Q: A tryptophan lies on a strand at this site, near a loop bearing isoleucine, leucine and proline. The target is the protocatechuate 3,4-dioxygenase beta subunit from Bradyrhizobium, and its partner is an 80-residue minibinder.

Target: MVSTTETDGMHASENRHRTPDQILGPYFPMGHTPVTQADLTCVNGVDGFAQGEIIEVTGRILNLAGEPVRSVPVTIWQANTFGRYDHGNDPNPAPLDPNFVGCVGVQSDEDGIYRIKTVKPGAYPAGPDWVRPPHIHIEVHGRFERLITQMYFPDEPLNASDRLLNTALRPDLLIAKPVSSEDGCGHRVLNFDIVLSRG

Starting binder: SPTPLEEALEVVEKVYEEIKEKNLSGFFEVPIERGKVLFSVFKDENGVWHFSMLVAYPGEERRRVYIYVKDDKIVNIYER

Here is the predicted structure of the unmutated complex.
Amino acid sequence: MVSTTETDGMHASENRHRTPDQILGPYFPMGHTPVTQADLTCVNGVDGFAQGEIIEVTGRILNLAGEPVRSVPVTIWQANTFGRYDHGNDPNPAPLDPNFVGCVGVQSDEDGIYRIKTVKPGAYPAGPDWVRPPHIHIEVHGRFERLITQMYFPDEPLNASDRLLNTALRPDLLIAKPVSSEDGCGHRVLNFDIVLSRG
Amino acid sequence: SPTPLEEALEVVEKVYEEIKEKNLSGFFEVPIERGKVLFSVFKDENGVWHFSMLVAYPGEERRRVYIYVKDDKIVNIYER
């Protein structure tokens, strides 16, 4: 009994919280079908890789009951390493990166897991005296609900004062968690689990 | 008491003329009696204003409302 039962794991599953909503933002990629690929760091048919810190983001999509939300679309969009969106409304004069794909679509697998390879986005000004911390926009189309949220990075000084992150009752649920790299793979891996109500 | 949709609609009615007149885009926050509404807005290439809104009551999960405005009229609403 004792060695074969993990009581902490059972109780942790019972304490699940729905991932907080975030706003869509003014740089949503209008009229585009997201490119279906898991790698934002290269453009098909173009030599080279996106500039910036290469990272991997992975997570499990679950419902409140702890069941995986399988084979559902996940849409991801973000600024490049310079804080620039490839969007006509972005006033940031920072350069575009021709090797960076700013909007992609993936699917959760049979275990509810999604994975992407990207660069850490740059911070950017959102208004007077307000600079958004690095963040990635995520949309999940579940069977019963659509979640639009933002993933934030750990150890970012701008997180504490960000107006959008801090509208969440649990802003900690929007901050990705570092994962130890296996065999020193050379780039940072971040975990960001997503919890829907029903899935 | 107003629903989250009613709160969002009232905010759009309050801010729309200024946003249109000044052609504003970006992030905004408007206080309401029970809390606040945070939103982003932009105008797309077809002349449609996209209001992506969170209705935030203290101690409650945020409610999302998306409101489309074209030619001074609401043309679509999505609520979660």

What kind of evidence is there?

A: All structures and binding outcomes here are computed, with nothing measured experimentally. Each mutant is compared with the parent sequence, meaning the best design so far.

Q: What happens with tyrosine in place of the binder's Phe27 and alanine in place of its Arg80?

A: Phe27 rests against target Ile23, Pro26, Ala126, Trp130 and Leu164, while Arg80 forms a salt bridge with target Asp21. Predicted binding is much weaker. No reliable pose emerges, so contacts cannot show which change is responsible.

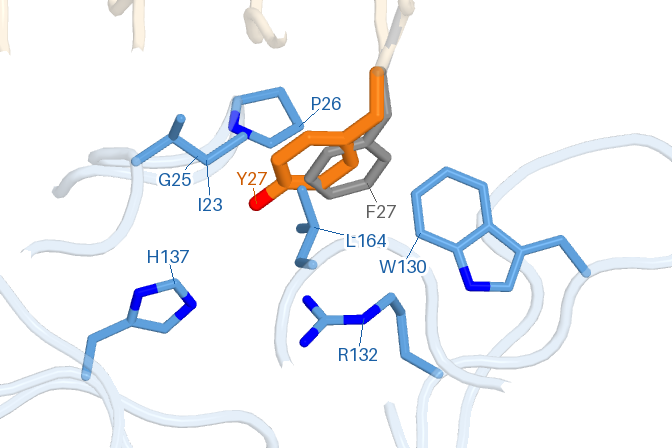
Tyrosine in place of Phe27, overlaid on the parent's pose near target Ile23 and Trp130, with the old side chain gray, the new orange and target residues blue. Each close-up shows one of several predicted models, with close polar atoms joined by dashes; the text goes by what most predictions agree on, which may be fewer bonds.

Q: And phenylalanine in place of Glu61, with isoleucine in place of Arg80?

A: Glu61 grazes target Leu169, and Arg80 pairs with target Asp21. Predicted affinity falls. The binder's placement is uncertain, but two greasy side chains may suit these loop positions poorly.

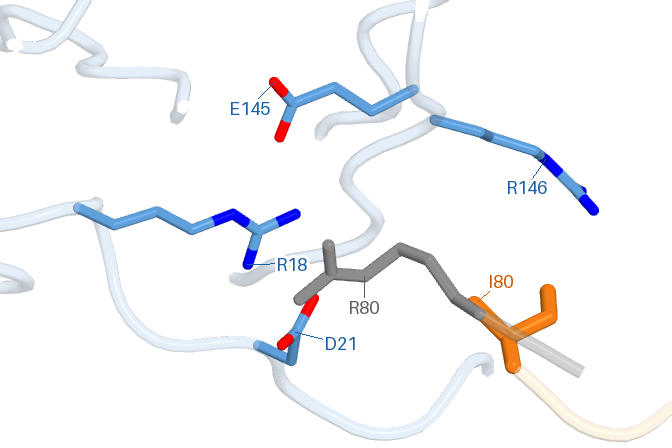
Isoleucine in place of Arg80, near target Arg18, Asp21 and Glu145.

Q: What about valine in place of Leu38 and asparagine in place of Asp44?

A: Leu38 touches target Thr167, while Asp44 has no steady partner. The modelled interface deteriorates sharply, leaving no dependable pose. Valine's shorter reach is one possible cause.

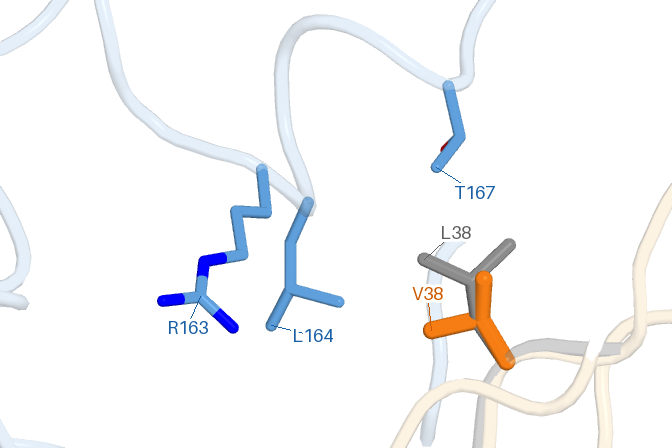
Valine in place of Leu38, overlaid on the parent's pose near target Leu164 and Thr167.

Q: Suppose asparagine in place of Asp44 comes with leucine in place of Phe27?

A: Asp44 is largely free of the target, and Phe27 occupies the hydrophobic patch around target Trp130. Predicted affinity is about the same. Leucine keeps the ring's partners and adds target Arg132, while Asn44 brushes target Met30. Since asparagine is tolerated here, valine looks the likelier culprit in the previous mutant.

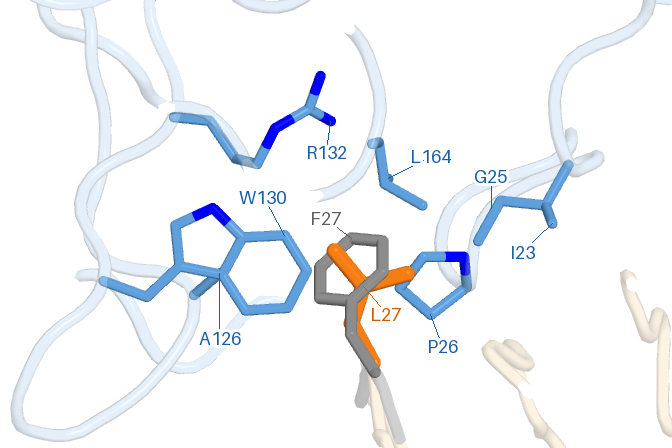
Leucine in place of Phe27, among target Ile23, Trp130 and Arg132.

Q: How about phenylalanine in place of Val41 and tyrosine in place of Leu54?

A: Val41 hardly reaches target Pro26, whereas Leu54 lies against target Gln22 and Ile23. This mutant is expected to be a weaker binder. Its pose is unresolved, though either ring might crowd the binder's sheet where it meets the target loop.

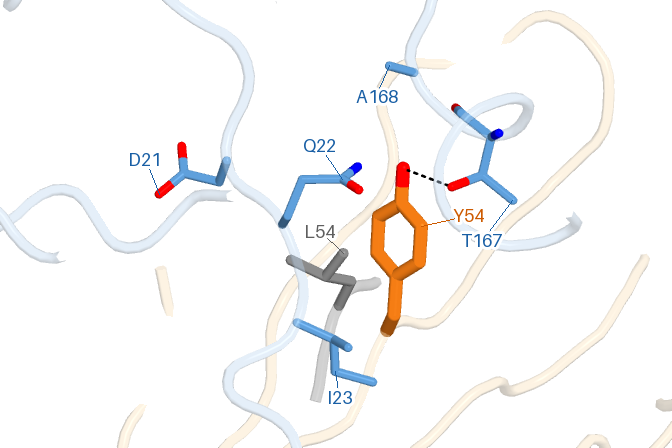
Tyrosine in place of Leu54, beside target Gln22 and Ile23.

Q: What of tyrosine in place of Phe27 with aspartate in place of Tyr66?

A: Phe27 sits by target Trp130, and Tyr66 touches target Leu24. Predicted binding is much stronger, and this becomes the parent sequence. Tyr27 keeps the ring contacts and adds a hydrogen bond to target Tyr124, while Asp66 skims target Arg146 and Ile148. The hydroxyl bond and an acid near arginine may both help. Tyr27 also appears in the poorly faring first mutant, so it cannot take sole credit.

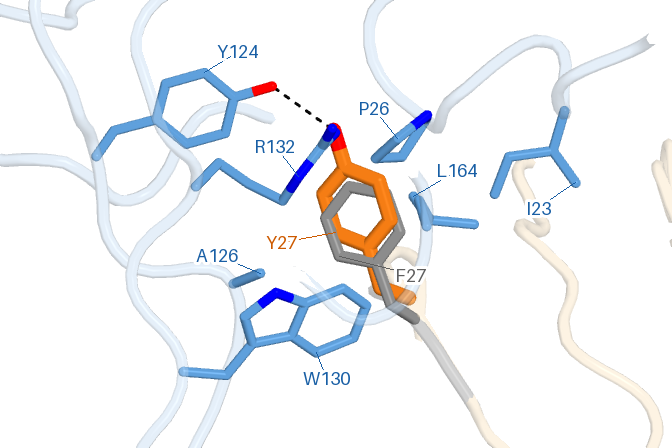
Tyrosine in place of Phe27, with target Tyr124, Trp130 and Leu164.

Q: From that parent, what follows from tyrosine in place of Phe42 and phenylalanine in place of Arg64?

A: Phe42 contacts target Leu24, Pro26, Phe28 and Met30. Arg64 bridges to target Asp21 and bonds to the backbone of target Arg146. Predicted binding hardly moves. Tyr42 retains most of the packing, and Phe64 settles on target Asp21, Gln22 and Ile23, perhaps offsetting the lost polar bonds.

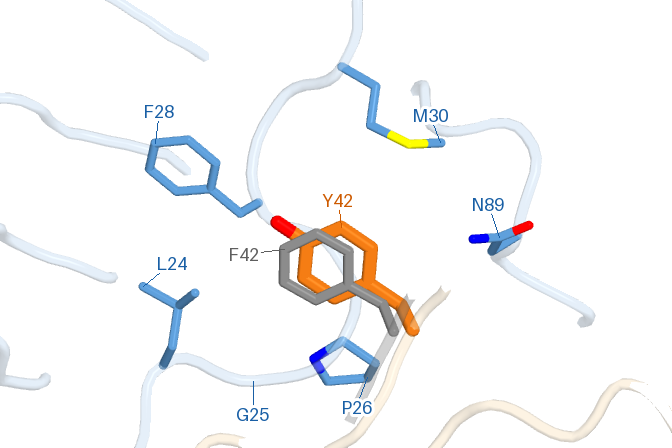
Tyrosine in place of Phe42, near target Pro26, Phe28 and Met30.

Q: And lysine in place of Leu38, with alanine in place of Met53?

A: Leu38 now leans on target Arg163 and Leu164, and Met53 only grazes target Ile23. Predicted affinity falls steeply, with no trustworthy pose. Lysine may be repelled by the arginine, or losing methionine may loosen the binder's fold.

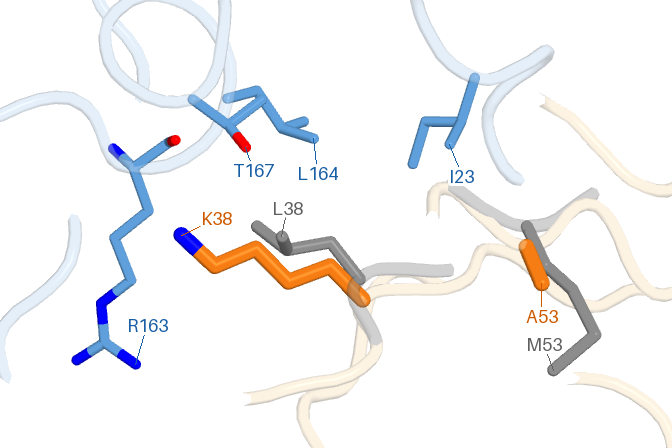
Lysine in place of Leu38 and alanine in place of Met53, overlaid on the parent's pose near target Ile23 and Arg163.

Q: What about phenylalanine in place of Ser52 and methionine in place of Leu54?

A: Ser52 hydrogen-bonds to the backbone of target Leu24, and Leu54 spans target Asp21 through Ile23. The pair is expected to reduce affinity greatly. Phe52 touches Leu24 without that bond, and Met54 no longer reaches Asp21. Extra bulk probably disturbs a close fit, as binder Phe42 also loses contacts.

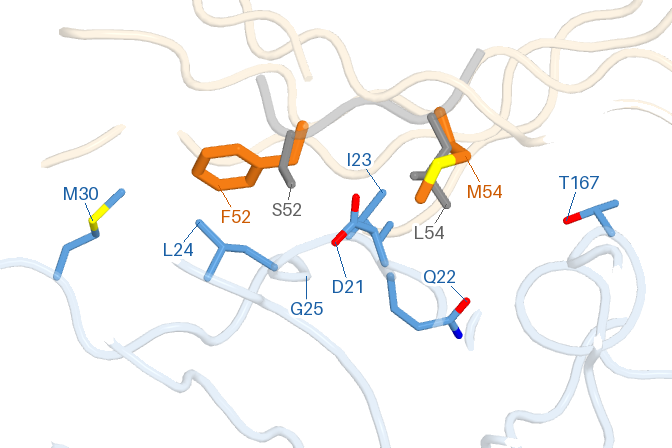
Phenylalanine in place of Ser52 and methionine in place of Leu54, along target Asp21 through Gly25.

Q: How does isoleucine in place of Phe39 fare with threonine in place of Leu54?

A: Phe39 scarcely meets target Ile23, while Leu54 covers it and the preceding residues. The modelled interface deteriorates badly. There is no credible pose to inspect, but threonine may be too short and polar to replace leucine.

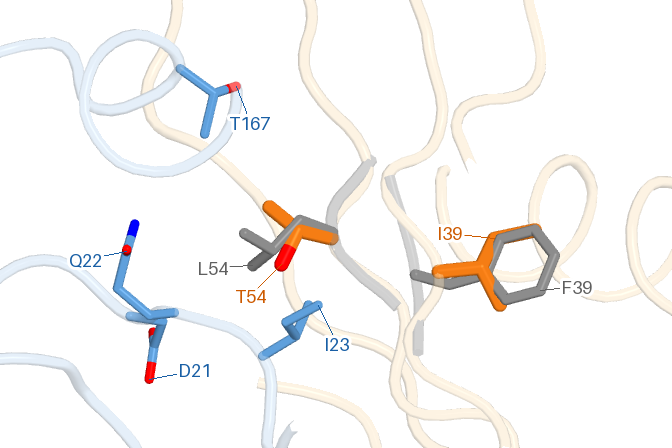
Isoleucine in place of Phe39 and threonine in place of Leu54, overlaid on the parent's pose near target Gln22 and Ile23.

Q: And valine in place of Phe42, with asparagine in place of Arg64?

A: Phe42 covers the patch around target Pro26, and Arg64 pairs with target Asp21. Predicted affinity is essentially unchanged. Val42 keeps only Pro26, and Asn64 makes glancing contact. New contacts from binder His50 and Arg80 may compensate.

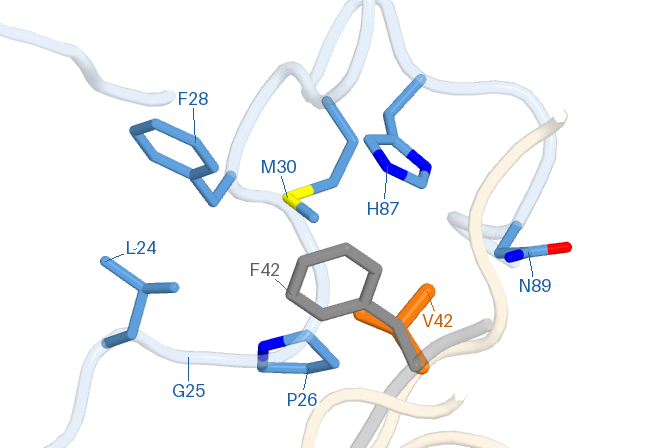
Valine in place of Phe42, near target Pro26, Phe28 and Met30.

Q: What happens with histidine in place of Phe39 and alanine in place of Leu54?

A: Phe39 is marginal to the interface, while Leu54 lies along target Asp21 through Ile23. The mutant is expected to be a far weaker binder. Both new residues merely brush Ile23, and binder Arg64 loses its salt bridge and backbone bond. Lost leucine packing is a plausible cause, although histidine could also unsettle the fold.

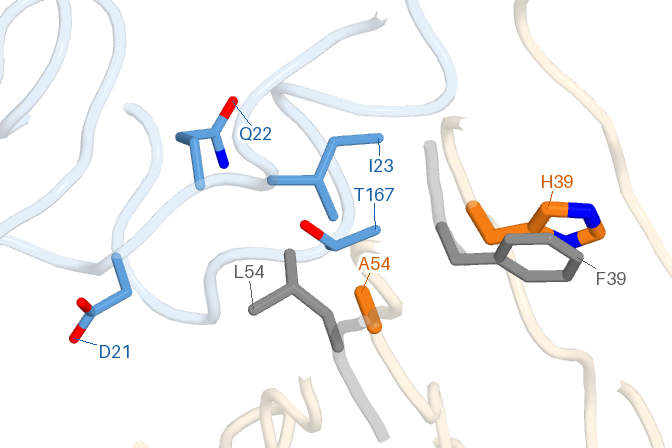
Histidine in place of Phe39 and alanine in place of Leu54, beside target Asp21 through Ile23.

Q: What of methionine in place of Val41 and serine in place of Glu45?

A: Val41 skims target Pro26, and Glu45 skims target Met30 and Gly31. The modelled interface is about as good as before. Both replacements remain at the fringe, which probably explains the tolerance.

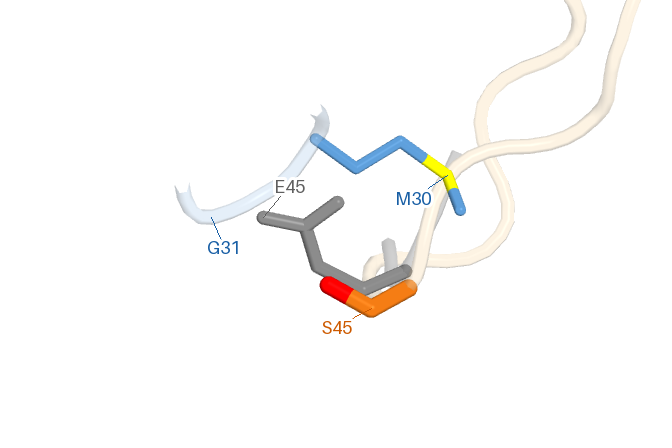
Serine in place of Glu45, near target Met30 and Gly31.

Q: And tyrosine in place of Leu38, with leucine in place of Asp66?

A: Leu38 meets target Arg163 and Leu164, and Asp66 lies just within reach of target Arg146. Predicted binding is far weaker, and no pose is convincing. Tyrosine may crowd the target helix, while leucine removes a potentially useful charge.

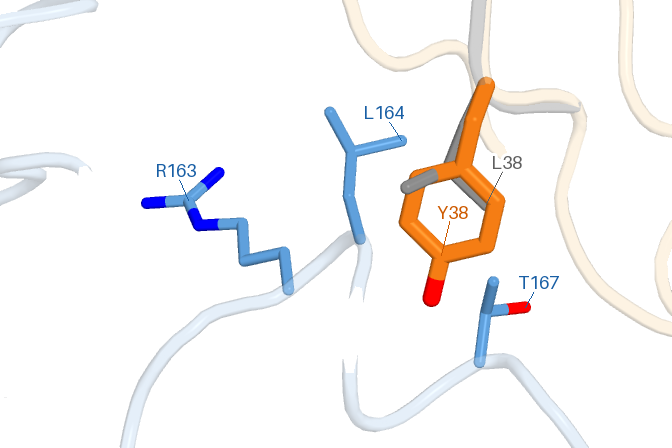
Tyrosine in place of Leu38, overlaid on the parent's pose near target Arg163 and Leu164.

Q: How about asparagine in place of Glu45 and alanine in place of Arg80?

A: Glu45 grazes target Met30. Arg80 forms salt bridges with target Asp21 and Glu145 but sits close to the like-charged target Arg18. Predicted affinity rises, and both changes enter the parent sequence. The new residues make little contact, while binder Arg62 trades a backbone bond at target Thr167 for bonds to target Gln22 and the backbones of Asp21 and Leu164. Relief of repulsion may contribute, but both earlier mutants lacking Arg80 fare poorly, so any benefit seems to depend on context.

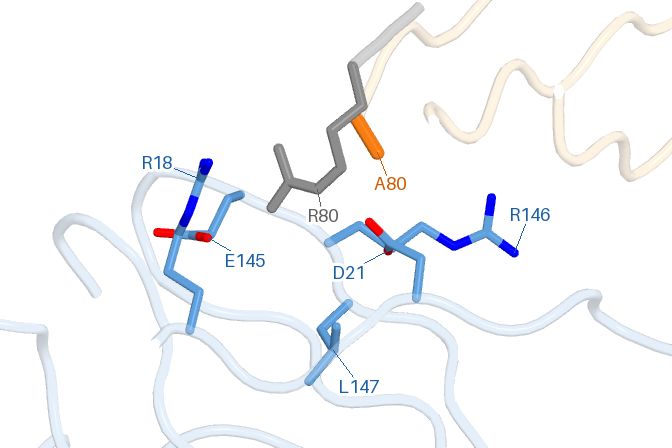
Alanine in place of Arg80, near target Arg18, Asp21 and Glu145.

Q: What does tryptophan in place of Ser52 do alongside isoleucine in place of Leu54?

A: Ser52 holds the backbone of target Leu24, and Leu54 rests on target Asp21 through Ile23. Predicted affinity falls sharply. Trp52 touches target Leu24 and Gly25 without the hydrogen bond, and Ile54 misses Asp21. A large ring apparently cannot stand in for a small hydroxyl, though isoleucine may share the blame.

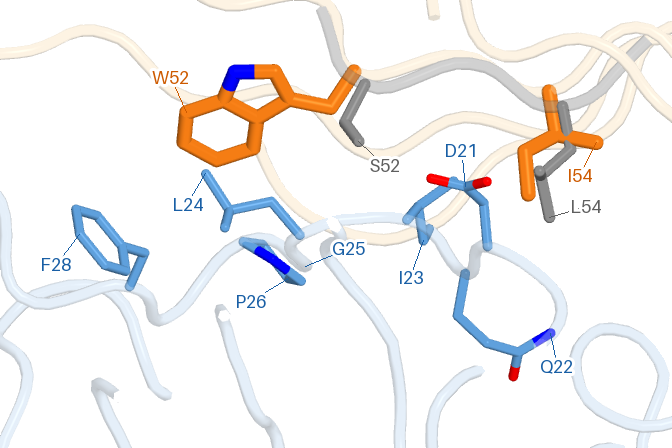
Tryptophan in place of Ser52 and isoleucine in place of Leu54, along target Asp21 through Pro26.

Q: And tryptophan in place of Tyr27, with arginine in place of Glu61?

A: Tyr27 bonds to target Tyr124, and Glu61 to the backbone of target Leu169. These changes are expected to reduce affinity. Trp27 stays in the patch and reaches target His137, but both hydrogen bonds vanish and Arg61 approaches target Arg18. Lost bonds and charge repulsion could each matter.

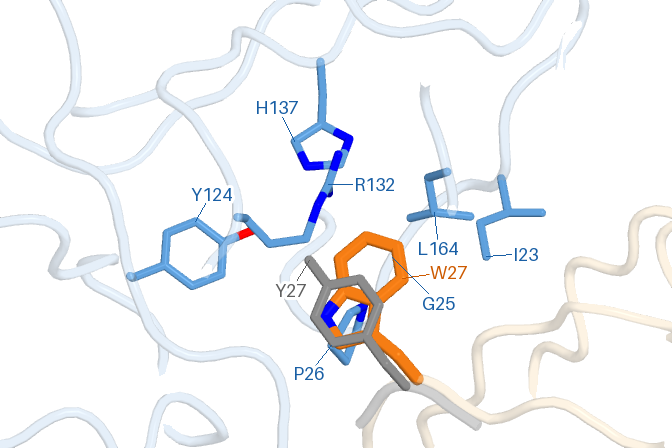
Tryptophan in place of Tyr27, among target Ile23, Tyr124 and His137.

Q: Which design comes out best overall?

A: The one with Tyr27, Asn45, Asp66 and Ala80, which has a confidently modelled interface and is expected to be a much stronger binder than the start.

Its sequence: SPTPLEEALEVVEKVYEEIKEKNLSGYFEVPIERGKVLFSVFKDNNGVWHFSMLVAYPGEERRRVDIYVKDDKIVNIYEA

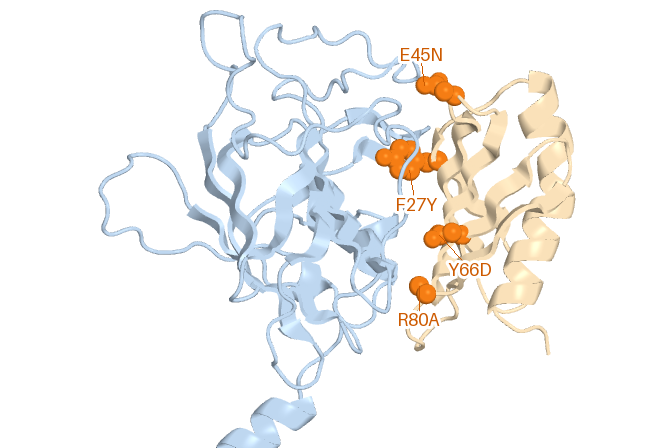
The whole final complex, with the target pale blue, the binder pale orange and side chains that differ from the start as orange spheres.

Q: What does this target want from a binder?

A: The predictions favor a sheet fitted closely to the target loop from Asp21 to Pro26. Binder Ser40 and Ser52 supply small hydroxyl side chains for its backbone, Leu54 packs beside them, and Leu38 meets the target helix. Binder position 27 suits a hydrophobic side chain, with tyrosine bonding to target Tyr124 in the best design. Around this center, binder Asp66 and Glu29 pair with target Arg146 and Arg163 respectively, and binder Arg62 adds hydrogen bonds.

Binder positions 42, 45 and 64 appear more forgiving. Although the changes come in pairs, which limits individual blame, the predictions argue against bulky rings at 52, replacing Leu38 or Leu54, and placing positive charge beside the target's arginines.